Swaps in a nanobody against a bacterial rhamnosidase domain

The target is the alpha-L-rhamnosidase C-terminal domain-containing protein, from Bacteria; its sequence is: MVRRSHTYVLALNELWSGEFESEPYEVSWAGEALIFVRTLWSEGLETAQARVQISPDGVHWCDEGSIVELVPAPGMTFQRVDRFGGWLRLAGTLPAGASVKAIAYVVAKE
The starting binder is a nanobody, numbered here straight along the chain rather than by an antibody scheme: QVQLQESGGGLVQPGGSLRLSCAASGRISSDDAMSWFRQAPGKEREFVAVAFSDDDDTFYADSVQGRFTVSRDDAKNTVYLQMNSLKPEDTAVYYCAILVSAKGRKGLAYWGQGTQVTVSS

Backbone model:
Amino acid sequence: MVRRSHTYVLALNELWSGEFESEPYEVSWAGEALIFVRTLWSEGLETAQARVQISPDGVHWCDEGSIVELVPAPGMTFQRVDRFGGWLRLAGTLPAGASVKAIAYVVAKE
Amino acid sequence: QVQLQESGGGLVQPGGSLRLSCAASGRISSDDAMSWFRQAPGKEREFVAVAFSDDDDTFYADSVQGRFTVSRDDAKNTVYLQMNSLKPEDTAVYYCAILVSAKGRKGLAYWGQGTQVTVSS
Repeated sequence: MVRRSHTYVLALNELWSGEFESEPYEVSWAGEALIFVRTLWSEGLETAQARVQISPDGVHWCDEGSIVELVPAPGMTFQRVDRFGGWLRLAGTLPAGASVKAIAYVVAKE
Repeated sequence: QVQLQESGGGLVQPGGSLRLSCAASGRISSDDAMSWFRQAPGKEREFVAVAFSDDDDTFYADSVQGRFTVSRDDAKNTVYLQMNSLKPEDTAVYYCAILVSAKGRKGLAYWGQGTQVTVSS
């Protein structure tokens, strides 16, 4: 049986600095998700984290508990999540003087 | 230290099939995932498929779901990508990647050199 899957773009060539948040996506249909962050370019970055957040309504957010490490360019990191509902996004805070240009996406499946 | 070597790319007509292989040398944990990405000219590298250690533990991009099948042979440290019903938009360099994933560890990707797949009449 082929399980439904869909890829959502959380960030496309987006510059992150200071406090950041990705596009949110409604994923209540899915049971599992795989989140990728690819660092295309970075400055002043040694180690930072994007937090996986969930929401019942796409407006009010809490941390799911998982993180995706952000590594200096060039690099890609990922995280697998399976206890979520409603909406997903990434959020975080970069250290002063740090910035990244990122591509991030979620591969969700039933 | 892991080294990855892809093979099996080539030129194929629309509707055709190809089977890509990627052999890993060096130490691979059973917790690591073996995966495929692709990069078309002028586009960003995108996820295609991943196989985790359990037989049915796979993810696919929706653009290839139902047409591509990822599988792994852990005895040979090899991941395969069976590509059926190929379309011109599948034309890309296909990259093998090992995703280092263990509970409580960073998820990092290690890349192969890529193999060209061209779907054209």
Everything said below about structures, contacts and rankings is a model's prediction, and none of it has been measured in a laboratory.

Q: D57 lies in CDR2 of the binder and carries a negative charge. The first mutant makes the swap D57N, which keeps the side chain about the same size but makes it neutral. How does it compare with the baseline, here the starting design?

A: It ranks far worse, and the baseline stays as it is. In the baseline, D57 forms a salt bridge with the target's R80, although it also sits near the target's E32, which has the same negative charge. The model gives no clear placement for N57, so its new contacts can't be read. A likely reason for the loss is that a neutral N cannot form a salt bridge with R80, and easing the repulsion from E32 does not appear to make up for it.

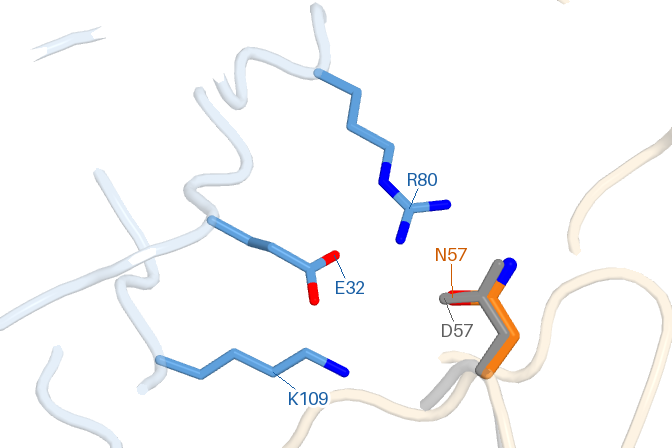
Close-up of D57N laid over the baseline's pose, with the old side chain in gray, the new one in orange and target residues E32, R80 and K109 in blue. Only one of the repeated predictions is pictured each time, with dashes for its possible hydrogen bonds; a bond that most other predictions lack is treated as absent in the text.

Q: F59 is also in CDR2. The swap F59I trades a large aromatic side chain for a smaller, branched one that is still hydrophobic. Is being hydrophobic enough at this position?

A: Not according to the model, which predicts a large loss. The baseline is kept. F59 has broad contact with the target, packing against E32, A33, L34, R80, V107 and K109. Where I59 would settle is uncertain, so there is no reliable list of what it touches. The smaller side chain probably cannot cover so wide a patch.

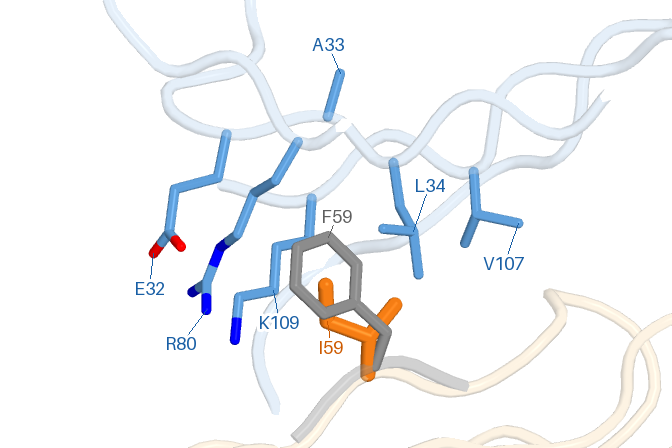
Close-up of F59I laid over the baseline's pose, with target residues E32, A33, L34, R80, V107 and K109.

Q: Between those two positions sits T58, small and polar. The swap T58Y puts a large aromatic side chain with a hydroxyl group in its place. Does the added size help?

A: The mutant is less likely to bind, by the model, and the baseline carries on unchanged. T58 uses its backbone to hydrogen-bond with the target's K109, and Y58 keeps that bond. What changes is next door: the binder's F59 no longer packs against the target's R80. The bulk of Y58 may disturb its neighbor, though the contacts don't prove it.

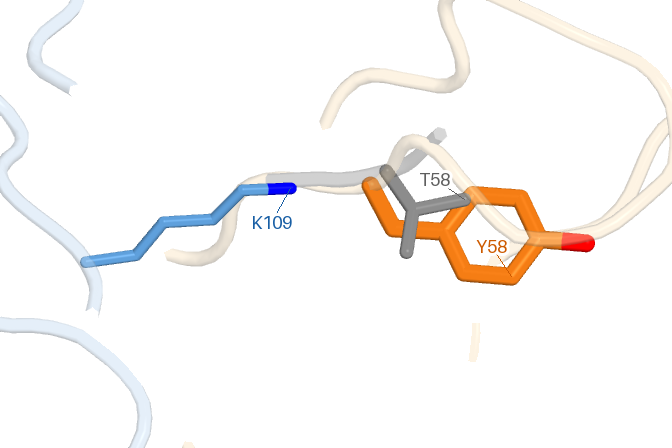
Close-up of T58Y, with target residue K109.

Q: The next mutant makes three swaps at once. F52Y and D57K are in CDR2, and L108D is in CDR3. The first adds a hydroxyl group to an aromatic ring, the second reverses a charge, and the third replaces a hydrophobic side chain with a negative one. How does the combination do?

A: It scores far below the baseline, which stays in place. In the baseline, F52 packs against the target's L34 and R80, D57 pairs with R80, and L108 has only light contact with V71, M76 and F78. None of the three new side chains has a dependable predicted position. K57 would bring a positive charge toward the positive R80, which is a plausible problem, but the swaps came together and the loss can't be assigned to any one of them.

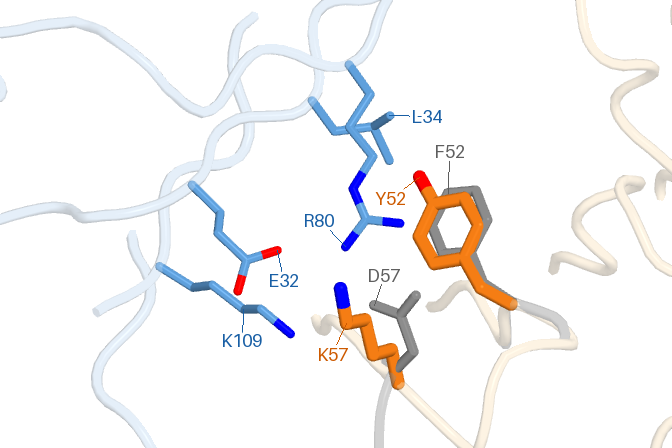
Close-up of F52Y and D57K laid over the baseline's pose, with target residues E32, L34, R80 and K109.

Q: Now F52 is changed alone. The swap F52L removes the aromatic ring but leaves a fairly large hydrophobic side chain. Can L do the work of F?

A: The model predicts that this swap impairs binding by a wide margin, so the baseline is not replaced. F52 packs against L34 and R80 of the target, one hydrophobic and one charged. The new side chain's placement is too uncertain to say which of those contacts survive. The loss of the aromatic ring is the likeliest explanation.

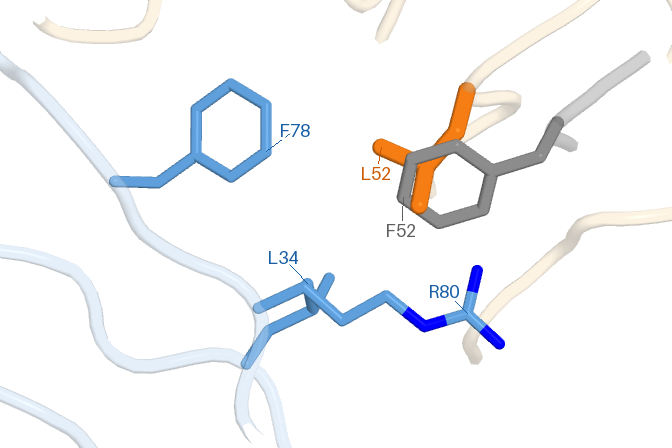
Close-up of F52L, with target residues L34, F78 and R80.

Q: The same CDR2 position is tried with a smaller side chain still. The swap F52V keeps the hydrophobic character and gives up more size. What happens?

A: There is another large predicted loss, and the baseline remains. The contacts at stake are again those of F52 with the target's L34 and R80, and again the model does not place the new residue with confidence. V is smaller than F and has no ring, so it probably fills this spot less well.

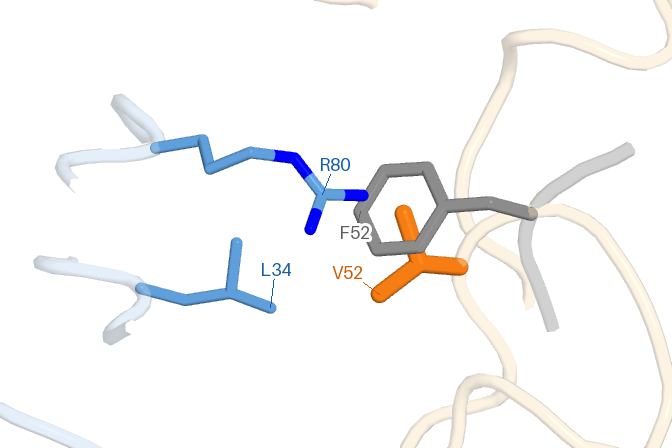
Close-up of F52V, with target residues L34 and R80.

Q: Attention moves to CDR3, where S101 is small and polar. The swap S101T keeps the hydroxyl group and adds one methyl group. Does so modest a change matter?

A: This mutant ranks better and becomes the new baseline, so T101 is carried forward. The contacts give little help in explaining why. S101 only grazes the target's F78, and T101 does the same. The extra methyl group is slightly more hydrophobic, but no new contact shows it at work.

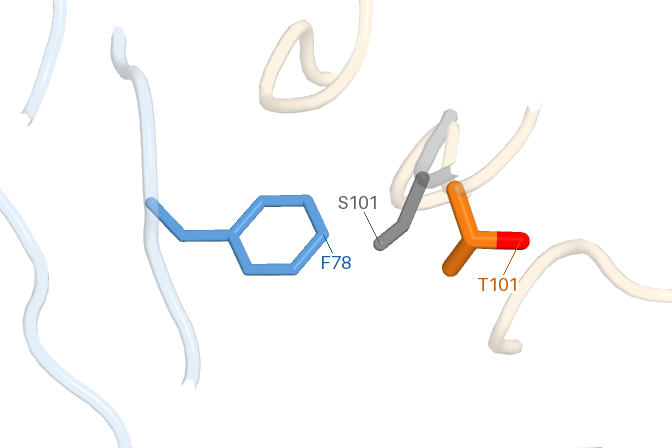
Close-up of S101T, with target residue F78.

Q: F52L returns, this time on the baseline that carries T101. The swap is the same as before: an aromatic ring out, a hydrophobic chain in. Does the new background change the answer?

A: It does not; the mutant is far less likely to bind, by the model, and the baseline holds. This time the new side chain has a readable position. L52 still packs against the target's L34 but no longer against R80. Elsewhere, the binder's E44 loses its salt bridge with R38 and F59 loses its packing on R80, while L99 gains contact with M76. An aromatic ring can lie against a charged R in a way that L cannot, which may be part of the reason.

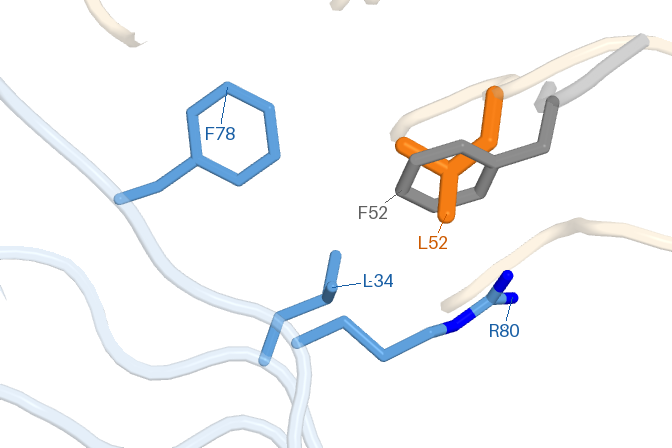
Close-up of F52L on the later baseline, with target residues L34, F78 and R80.

Q: T58 in CDR2 is tested again, now with the swap T58I. This replaces a small polar side chain with a larger, hydrophobic one. Is a greasy residue more welcome here than Y was?

A: The mutant ranks worse, and the baseline is kept. The backbone hydrogen bond from position 58 to the target's K109 is still there, as it was with Y58. The binder's F59 again loses its packing on R80. Both larger side chains come with that same loss, so size next to F59 may be the trouble.

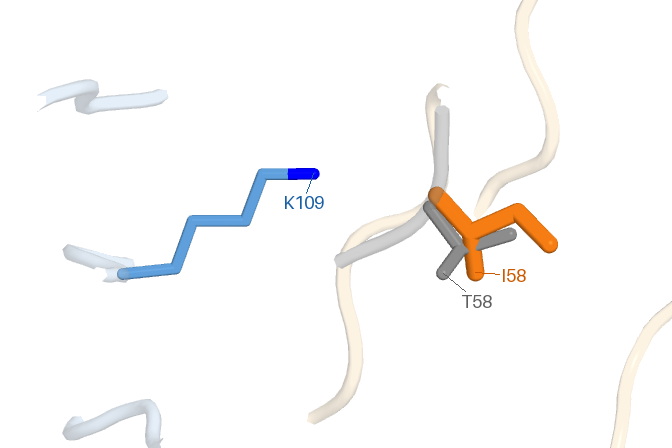
Close-up of T58I, with target residue K109.

Q: Another triple mutant combines T58D and F59N in CDR2 with K106L in CDR3. Position 58 gains a negative charge, position 59 trades an aromatic ring for a small polar side chain, and position 106 trades a positive charge for a hydrophobic chain. Where does it land?

A: It lands far below the baseline, which does not change. Before the swaps, T58 makes its backbone hydrogen bond to K109, F59 covers E32, A33, L34, R80, V107 and K109, and K106 has a passing contact with Q79. The model settles on no clear position for any of the three replacements. Small, polar N59 would be a poor substitute for F59's broad hydrophobic packing, but the mutant cannot show how much each swap contributes.

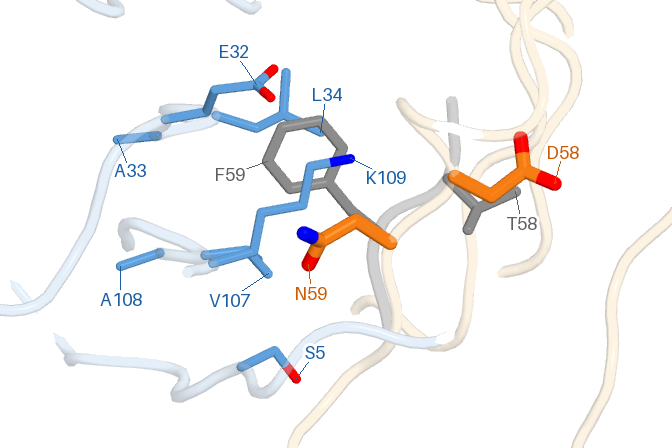
Close-up of T58D and F59N laid over the baseline's pose, with target residues S5, E32, A33, L34, V107, A108 and K109.

Q: Position 58 is changed once more, by itself. The swap T58E brings in a longer side chain with a negative charge, and the target's K109 is positive. Does the pairing of opposite charges pay off?

A: A loss is predicted, and T58 stays in the baseline. E58 keeps the backbone hydrogen bond to K109, but no salt bridge with that residue appears. Unlike Y58 and I58, this swap shows no lost contact elsewhere. The listed contacts therefore do not explain the result.

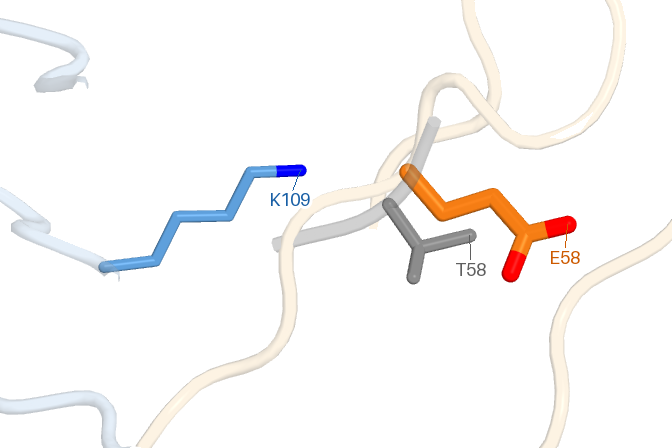
Close-up of T58E, with target residue K109.

Q: L108 is in CDR3 and hydrophobic. The swap L108W offers a much larger aromatic side chain. Does the extra surface find something to hold?

A: The mutant scores below the baseline, so L108 is retained for now. L108 lightly touches the target's V71, M76, T77 and F78. W108 is in light contact with M76 and F78 only. The larger side chain gains no firm contact in the model, which suggests that bulk alone is of little use here.

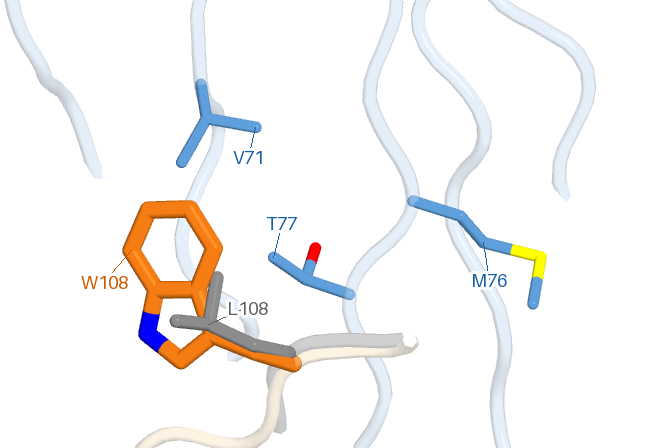
Close-up of L108W, with target residues V71, M76 and T77.

Q: T101, already part of the baseline, is now replaced through the swap T101P. P is less polar than T and also restricts the backbone of the loop that carries it. How does CDR3 take it?

A: Badly, by the model: the mutant ranks far worse, and T101 stays. Yet the local contact looks stronger than before, because P101 packs against the target's F78 where T101 only grazes it. The contacts do not explain the drop. The stiffness of P may be the cause, but nothing in them confirms it.

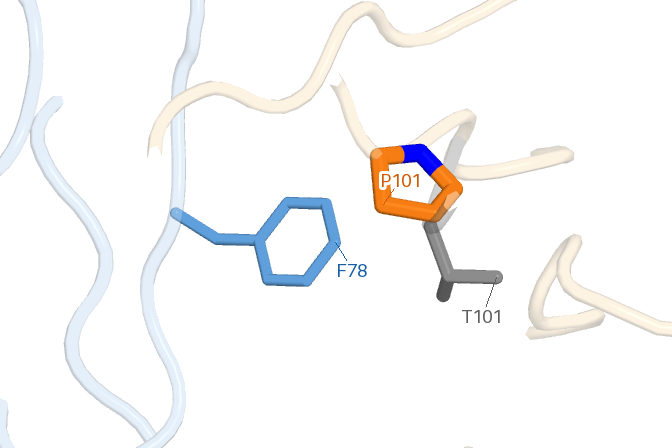
Close-up of T101P, with target residue F78.

Q: Three CDR3 swaps are made together: V100R, K106Q and L108R. Two hydrophobic side chains become long and positively charged, while one positive side chain becomes neutral and polar. What does the set do?

A: The set is predicted to improve binding, and all three swaps enter the new baseline. R108 forms a salt bridge with the target's E69 and packs against V71, where L108 made only light contacts. Q106 packs against I67 and Q79, while K106 merely brushed Q79. R100 touches F78 lightly, as V100 did. The binder's own R105 also gains a backbone-to-backbone hydrogen bond with R80 and packs on it, despite the like charges. The new charge pair with E69 is a reasonable candidate for the gain, but the three swaps were not separated.

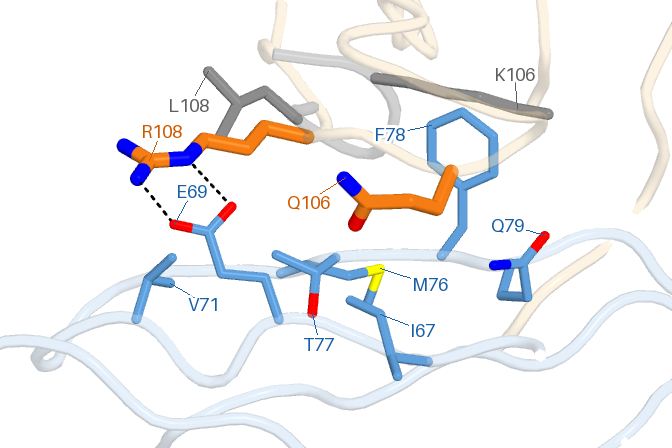
Close-up of K106Q and L108R, with target residues I67, E69, V71, M76, T77, F78 and Q79.

Q: K103 is another positive residue in CDR3. The swap K103R keeps the charge and changes the shape of the group that carries it. Does the exchange register?

A: Hardly at all; the mutant scores about level with the baseline, which is left as it was. Neither K103 nor R103 has a lasting contact with the target. With the charge unchanged and nothing nearby to hold, little difference would be expected.

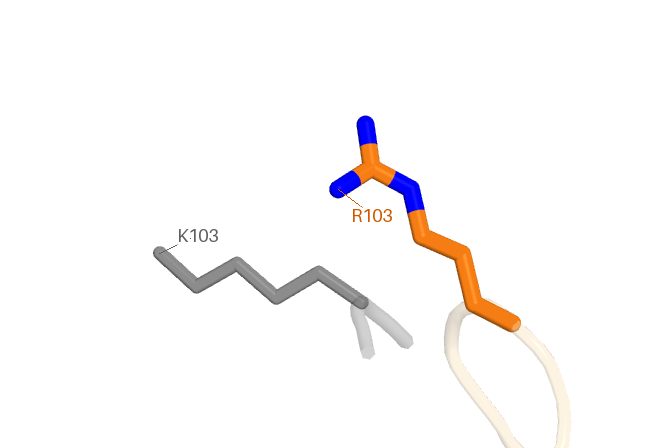
Close-up of K103R, with the old binder laid over the new pose and no target residue near enough to be drawn.

Q: V50 sits at the CDR2 end of the binding surface and is small and hydrophobic. The swap V50Y puts in a much larger aromatic side chain with a hydroxyl group. Is there a use for it?

A: The model sees none, and predicts a large loss. V50 stays in the baseline. It makes only light contact with the target's L34, and the position of Y50 is not predicted clearly. The small original contact suggests that V50's value may lie in being compact, with Y too large for the space.

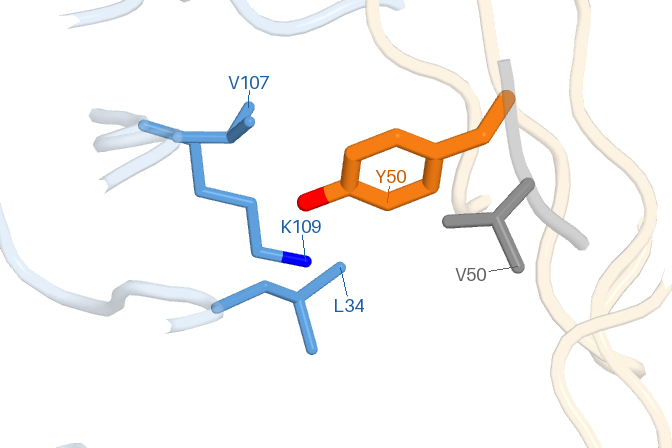
Close-up of V50Y, with target residues L34, V107 and K109.

Q: R105 in CDR3 is long and positively charged. The swap R105L leaves a hydrophobic side chain with no charge. Can the loop do without the charge?

A: The mutant is less likely to bind, by the model, so R105 is kept. In the baseline, R105 forms a salt bridge with the target's D82, packs against R80 and shares a backbone-to-backbone hydrogen bond with R80. L105 retains only that hydrogen bond. The uncharged side chain cannot pair with D82, and that probably outweighs any relief from having one positive charge fewer near R80.

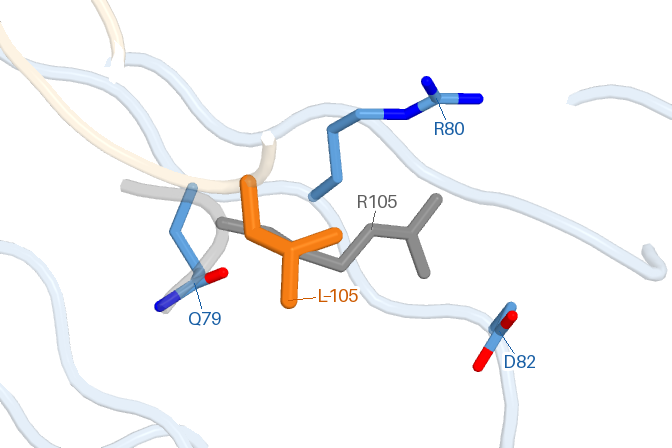
Close-up of R105L, with target residues Q79, R80 and D82.

Q: G107, in the same loop, has no side chain beyond a hydrogen atom. The swap G107L adds a sizeable hydrophobic one. Is this a free chance to make more contact?

A: It comes at a high price, since the mutant ranks far worse and the baseline is unchanged. L107 does pack against the target's F78, but the backbone-to-backbone hydrogen bond between G107 and F78 is gone. So is the one between the binder's R105 and R80, and Q65 loses its contacts with V2 and R3. New hydrogen bonds from the backbone of F47 to Y105, and from the side chain of D62 to the backbones of H6 and T7, do not offset this. The added bulk probably pushes the loop out of its pairing with the target.

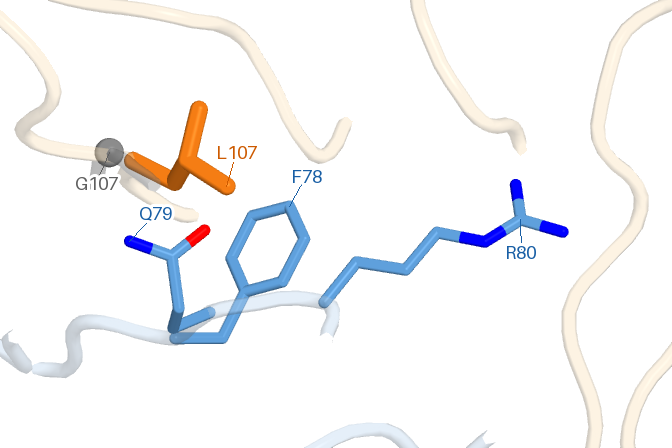
Close-up of G107L, with target residues F78, Q79 and R80.

Q: A109 lies near the end of CDR3 and has a very small hydrophobic side chain. The swap A109L makes it larger while keeping it hydrophobic. Does size help at this position?

A: This mutant scores above the baseline and replaces it, so L109 is carried forward. A109 packs against the target's M76 alone. L109 packs against F36, M76, T77 and F78, and it keeps the backbone-to-backbone hydrogen bond with M76. The larger hydrophobic side chain most likely gains by covering more of a largely hydrophobic patch.

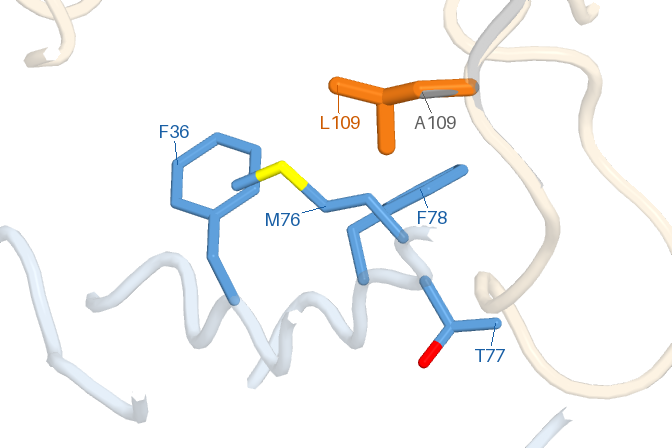
Close-up of A109L, with target residues F36, M76, T77 and F78.

The overall best is this last baseline, which carries V100R, S101T, K106Q, L108R and A109L, all in CDR3. It is predicted to be far better than the starting design, and the model is confident of its interface. Its sequence is: QVQLQESGGGLVQPGGSLRLSCAASGRISSDDAMSWFRQAPGKEREFVAVAFSDDDDTFYADSVQGRFTVSRDDAKNTVYLQMNSLKPEDTAVYYCAILRTAKGRQGRLYWGQGTQVTVSS

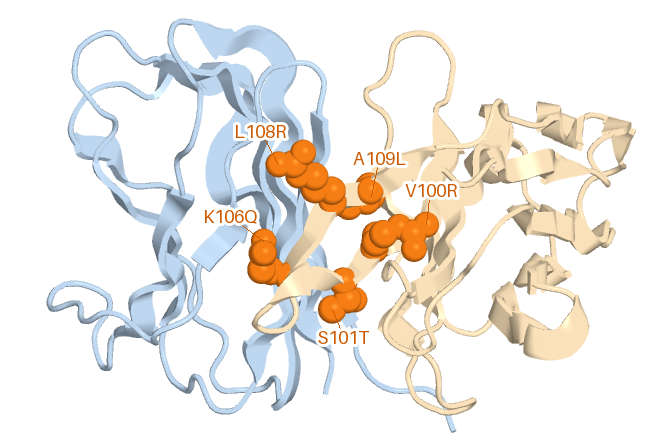
The whole final complex, with the target in pale blue, the binder in pale orange and the side chains that differ from the start as orange spheres.

What does this target want from a binder? The predictions favor two well-defined regions. In CDR2, they favor a large aromatic residue at 52 and at 59, against the target's L34 and R80 and, for F59, also A33 and K109. Smaller hydrophobic side chains do far worse at both. Y52 was tried only alongside other swaps, so it remains an open question. D57 should keep its negative charge for R80. T58 is best left alone, since Y, I and E all lose ground, and V50 is better than a bulky Y.

In CDR3, they favor a positive side chain at 105 to meet the target's D82, G at 107 to keep the backbone pairing with F78, and a mid-sized hydrophobic residue at 109 to cover F36, M76 and F78. R108, facing E69, and Q106, beside I67 and Q79, look promising, but they arrived together with R100 and their separate worth is unknown. T is favored over S at 101, for reasons the contacts don't show, and P is disfavored there. Position 103 appears tolerant of K or R.

Framework residues F37, E44, F47 and W111, along with L99 in CDR3, also touch the target, but they were never swapped, so their importance is inferred from contacts alone. The main things to avoid are losing the charges that face R80 and D82, shrinking the aromatic residues in CDR2, and adding bulk at 107 or 50. More contact is not a sufficient guide: P101 and L107 both pack on F78, and both rank far worse.